# A nanobody against small ribosomal subunit protein eS4

The starting design was a 126-residue nanobody (VHH), modelled with its CDR3 lying across strands and neighbouring loops of the target, small ribosomal subunit protein eS4 from the TACK group.

Target sequence: MGSMGSSRHMKRSAAPSFWKIPRKLGQFVVKPSPGPHPISESYSLAILLRDVLKVVKNMREARYVINSGKILVDGVVRMDKKFPVGLMDVIHIPSMNKFYRMLPSKKAMLFPKEIDSESAKLKLCKVKSKNKVKSNKFSYGLHDGRTILSKEDLGLNVGDSVLITIPEGKLVDKVKLEKGSLVLFLKGKHIGKIGTVNDLVKGTFSTEKSAEVYVEGETVRVPLRVLLVVGKDKPLLPVEVGE

Starting design: QVQLVESGGGLVQPGGSLRLSCAASGSIFSTYDMGWYRQAPGKQRELVAHIFSGGSTDYADSVKGRFTISRDNAKNTVYLQMNSLKPEDTAVYYCNEEITVTYRGRRYIFQLNDSWGQGTQVTVSS

Numbering runs sequentially along each chain and follows no antibody scheme. Binder Y103 rested among target L122, L163, V172 and L236 and hydrogen-bonded to target D173. Binder I99, V101, F110 and L112 covered the adjacent surface, while binder D114 formed a salt bridge with target K170. All structures and binding outcomes here were computed, not measured.

## Trial 1

The starting design, the initial running best, received Y to R at position 108 and F to V at position 110. Y108 had no stable contact, whereas F110 lay against target T165, K170, L171 and V172. Predicted association was favored over the running best, and both mutations were carried forward.

R108 packed against target V172 and hydrogen-bonded to its backbone, while V110 only grazed the surface. Elsewhere, binder R104 gained contact with target L236, and binder I99 and V101 lost some packing. The new hydrogen bond may have outweighed these losses, although neither mutation was tested alone.

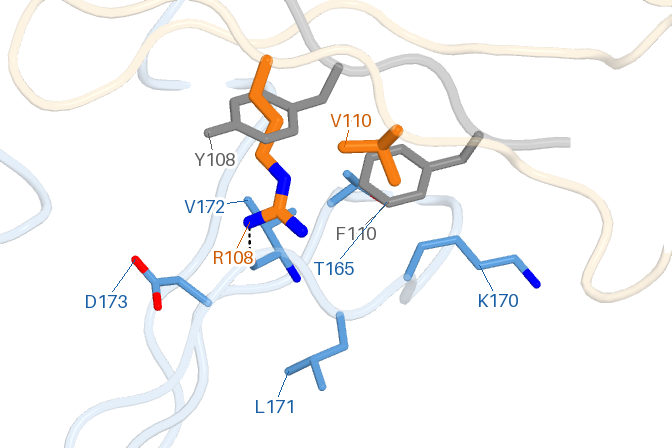
Y to R at position 108 and F to V at position 110 near target K170 and V172, with old side chains gray, new ones orange and target residues blue. These views use one predicted model apiece and draw its polar contacts as dashes; the description keeps to bonds found in a majority of the models.

## Trial 2

The mutations were Y to D at position 103 and R to I at position 104. Y103 occupied the target's leucine-rich patch; R104 paired with target D233 and lay along K234, P235 and L236. The changes were predicted to render the binder far less potent, and were discarded.

No reliable pose emerged. Aspartate probably suited neither the hydrophobic patch nor the negative charge of target D173.

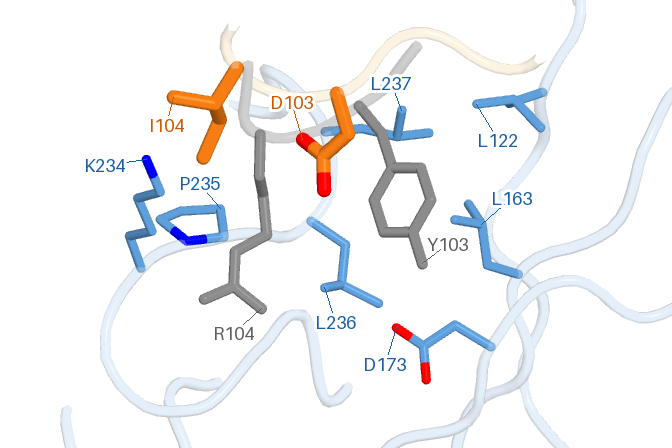
Y to D at position 103 and R to I at position 104, overlaid on the earlier pose near target L122, D173 and L236.

## Trial 3

This trial combined I to H at position 99 with R to V at position 108. I99 brushed target T165 and E168, and R108 bonded to the backbone of target V172. The pair sharply reduced predicted binding and was dropped.

The complex could not be modelled with confidence. Valine cannot donate a side-chain hydrogen bond as arginine can, which may have contributed.

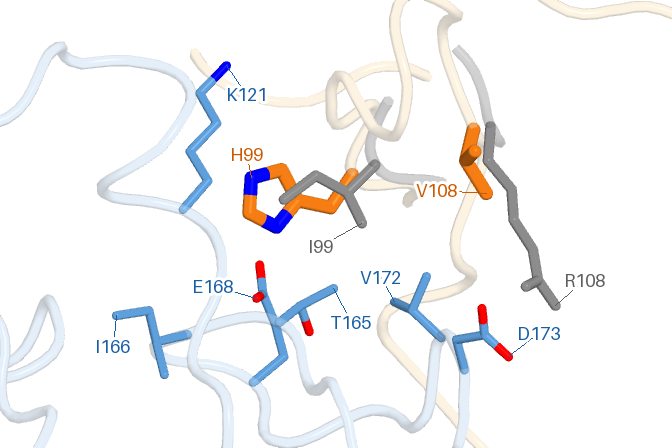
I to H at position 99 and R to V at position 108, overlaid on the earlier pose near target E168 and V172.

## Trial 4

The binder received R to I at position 106 and L to E at position 112. R106 made no lasting contact; L112 packed against target E168 and shared a backbone hydrogen bond with target K170. The variant was expected to associate less readily than the running best, which stood.

E112 kept the backbone bond but lost the packing, and added contacts from binder I99 and V101 did not compensate. A carboxylate near target E168 was plausibly repelled.

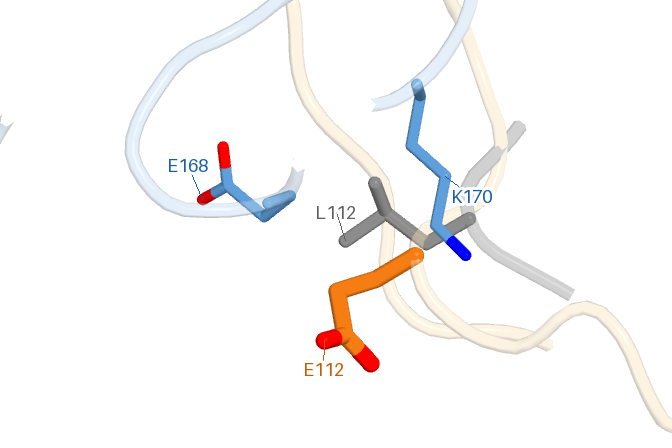
L to E at position 112, beside target E168 and K170.

## Trial 5

Y to H at position 32, in CDR1, accompanied Y to P at position 103. Y32 packed against and hydrogen-bonded to target E168, while Y103 spanned the hydrophobic patch. The prediction was a probable impairment, and neither mutation was kept.

H32 preserved both interactions with target E168, but P103 touched only target L122. Losing the tyrosine's broad packing and its bond to target D173 was therefore the likelier cause.

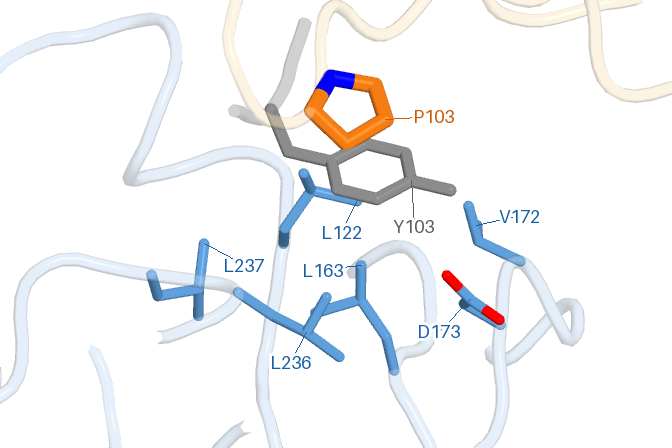
Y to P at position 103, with target L122, L163 and D173.

## Trial 6

The mutations were Y to K at position 103 and L to Y at position 112, replacing residues that met the target's leucines and its E168, respectively. Computed association was strongly disfavored relative to the running best, which was retained.

The variant had no dependable placement. Burying a charge among leucines may have been costly, as may the added bulk at position 112.

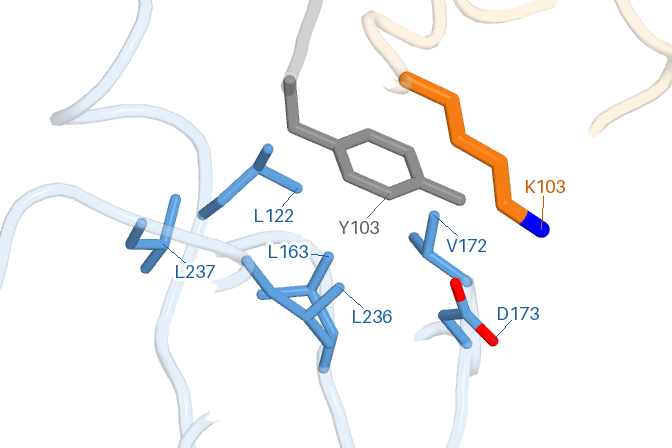
Y to K at position 103, overlaid on the earlier pose near target L122, L163 and D173.

## Trial 7

This trial joined Y to R at position 103, V to E at position 110 and L to F at position 112. Y103 and L112 held their contacts with target D173 and E168, and V110 skimmed target K170, L171 and V172. The modelling suggested a much less potent binder, and the set was rejected.

Without a trustworthy pose the cause remained open, though two new charges beside partly nonpolar surface may have been unfavorable.

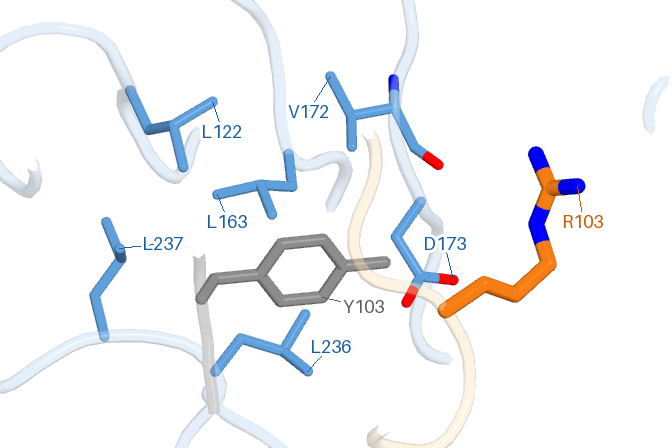
Y to R at position 103, overlaid on the earlier pose near target V172, D173 and L236.

## Trial 8

The binder received T to L at position 100, Y to H at position 103 and L to W at position 112. T100 shared a backbone hydrogen bond with target K121, Y103 filled the patch, and L112 met target E168. Together the mutations greatly reduced predicted binding, and none was retained.

No clear binding mode was obtained. Histidine may have covered the leucines poorly, or tryptophan may have crowded the target loop.

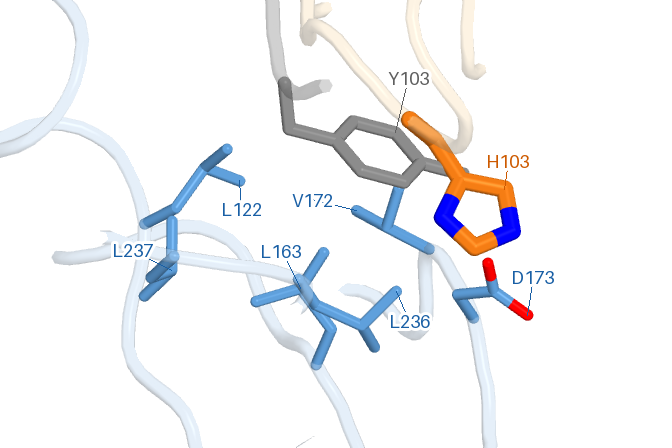
Y to H at position 103, overlaid on the earlier pose near target L122, L163 and L236.

## Trial 9

Y to R at position 103 was now paired with R to W at position 104. The old residues bonded to target D173 and D233, respectively, and both touched target L236. The variant was predicted to associate less readily than the running best and was set aside.

R103 formed a salt bridge with target D173, bonded to the backbone of target L236 and still met target L122 and L163. W104 lay against target K234, L237 and P238 and bonded to the backbone of target P235. These plausible contacts did not explain the decline.

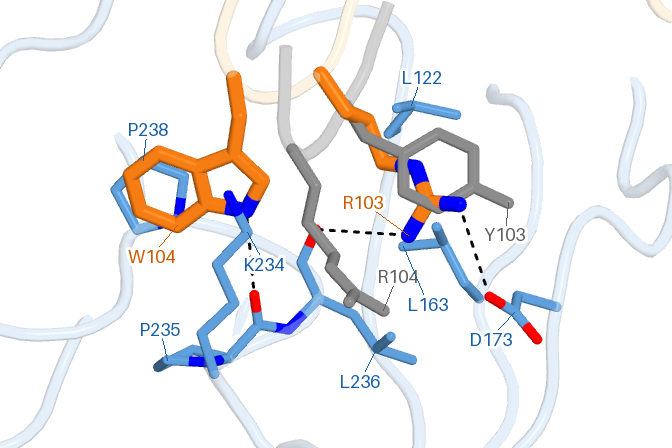
Y to R at position 103 and R to W at position 104, with target D173, K234 and P238.

## Trial 10

The mutations were Y to W at position 103, R to Y at position 104 and D to G at position 114. They replaced the partners of target D173, D233 and K170, respectively. The computed result was a large impairment, leaving the running best unchanged.

The pose was too uncertain to interpret. Glycine cannot form the salt bridge, and tryptophan may have fitted the patch poorly.

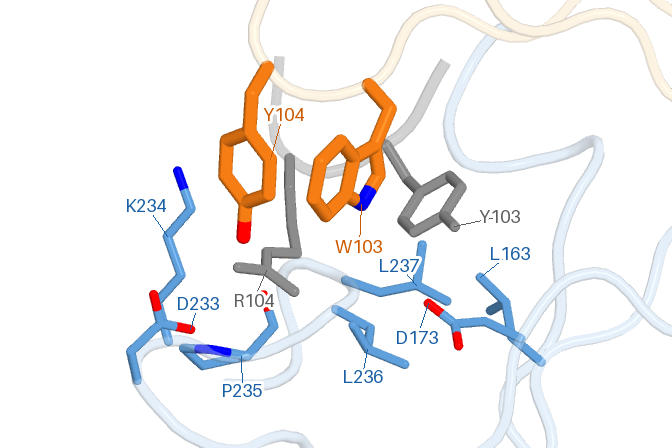
Y to W at position 103 and R to Y at position 104, overlaid on the earlier pose near target D173, D233 and L236.

## Trial 11

R to S at position 104 and D to R at position 114 altered the residues salt-bridged to target D233 and K170. Predicted association was heavily disfavored, and both mutations were discarded.

The binder adopted a different pose, with S104 lacking stable contact and R114 near the like-charged target K174. Losing the salt bridges probably destabilized the original arrangement.

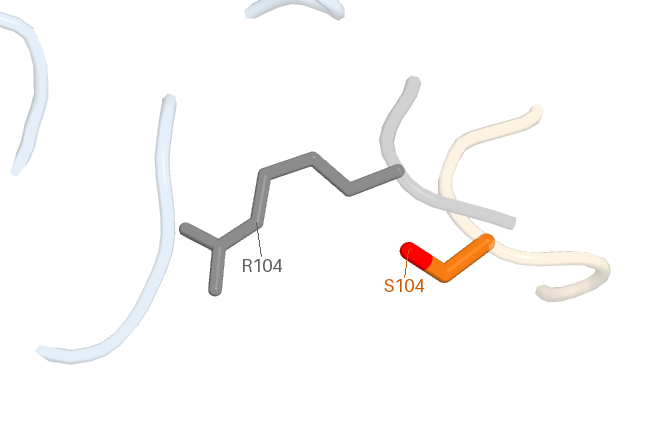
R to S at position 104, with the old binder overlaid on the new pose.

## Trial 12

This trial combined T to S at position 102, Y to N at position 103 and R to K at position 106. T102 lightly touched target E118 and L122, Y103 sat in the patch, and R106 had no regular partner. The binder was predicted to become far less potent, so the running best stood.

No credible pose was found. Because the other changes were conservative, the small, polar asparagine was the likeliest cause.

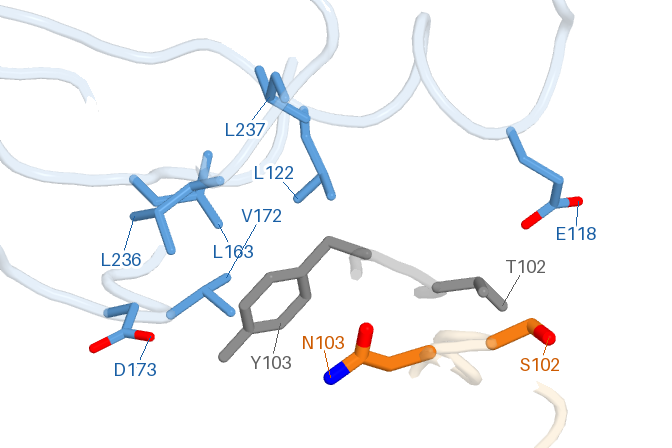
T to S at position 102 and Y to N at position 103, overlaid on the earlier pose near target E118, L122 and D173.

## Trial 13

The binder received R to N at position 104, R to Y at position 108 and V to L at position 110. R104 engaged target D233 through L236, R108 held target V172, and V110 made only glancing contact. The combination markedly reduced modelled binding and was dropped.

The pose shifted: N104 touched only target K234, Y108 had no stable partner, and L110 remained peripheral. Loss of both arginines' polar interactions probably contributed.

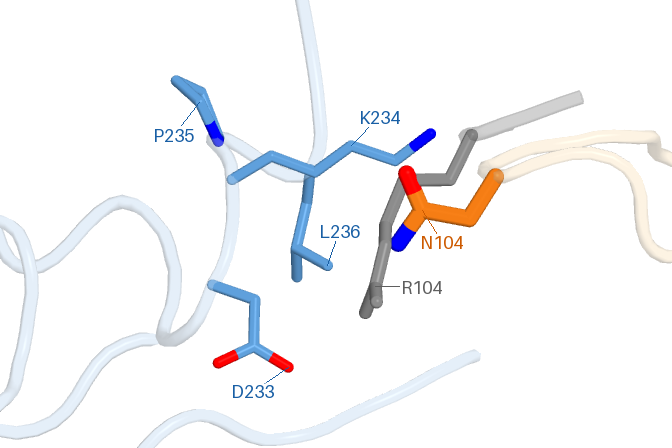
R to N at position 104, beside target D233, K234, P235 and L236.

## Trial 14

The mutations were E to D at position 98, R to Q at position 104 and Q to N at position 111. E98 and Q111 lacked persistent contacts; R104 paired with target D233 but also lay near the positive target K234. The variant was predicted to associate more readily and became the running best.

Q104 hydrogen-bonded to the backbone of target K234 and P235 and packed against target K234 and L236. D98 still had no stable contact, N111 grazed target K170, and binder I99 and V101 gained packing. Glutamine may have relieved repulsion while holding the loop, although its effect was not isolated.

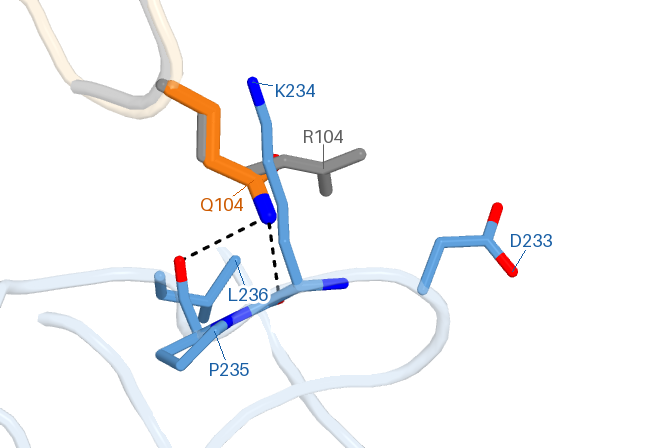
R to Q at position 104, beside target D233, K234, P235 and L236.

## The resulting design and the target's preferences

The best design overall carried the mutations of trials 1 and 14. It was predicted to bind far better than the start, with moderate confidence in its interface.

Final design: QVQLVESGGGLVQPGGSLRLSCAASGSIFSTYDMGWYRQAPGKQRELVAHIFSGGSTDYADSVKGRFTISRDNAKNTVYLQMNSLKPEDTAVYYCNEDITVTYQGRRRIVNLNDSWGQGTQVTVSS

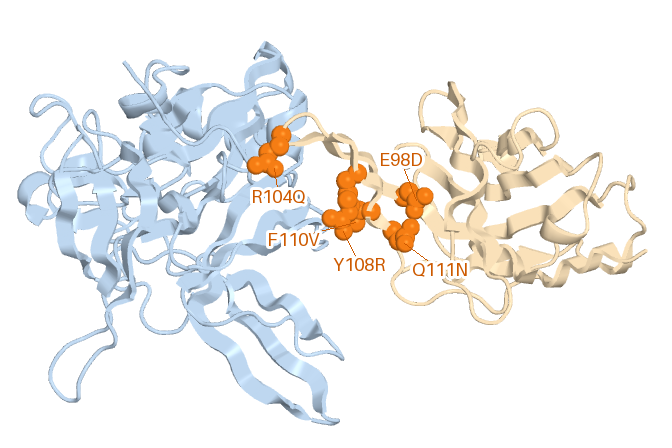
The final complex, with the target pale blue, the binder pale orange and side chains that differ from the start as orange spheres.

The predictions favored tyrosine at binder position 103, its ring against target L122, L163, V172 and L236 and its hydroxyl available to target D173. Every variant replacing it fared worse, although each carried other mutations too. They also favored side chains that hydrogen-bond to the target's backbone: glutamine at binder position 104 and arginine at 108.

Around these, the preferred binder had aliphatic residues at 99, 101, 110 and 112, a hydrogen-bonding ring at 32 facing target E168, and aspartate at 114 facing target K170. With the caveat that mutations were always tested in groups, the predictions argued against acidic or aromatic residues at 112, replacing the acid at 114, and shorter polar or hydrophobic residues at 104.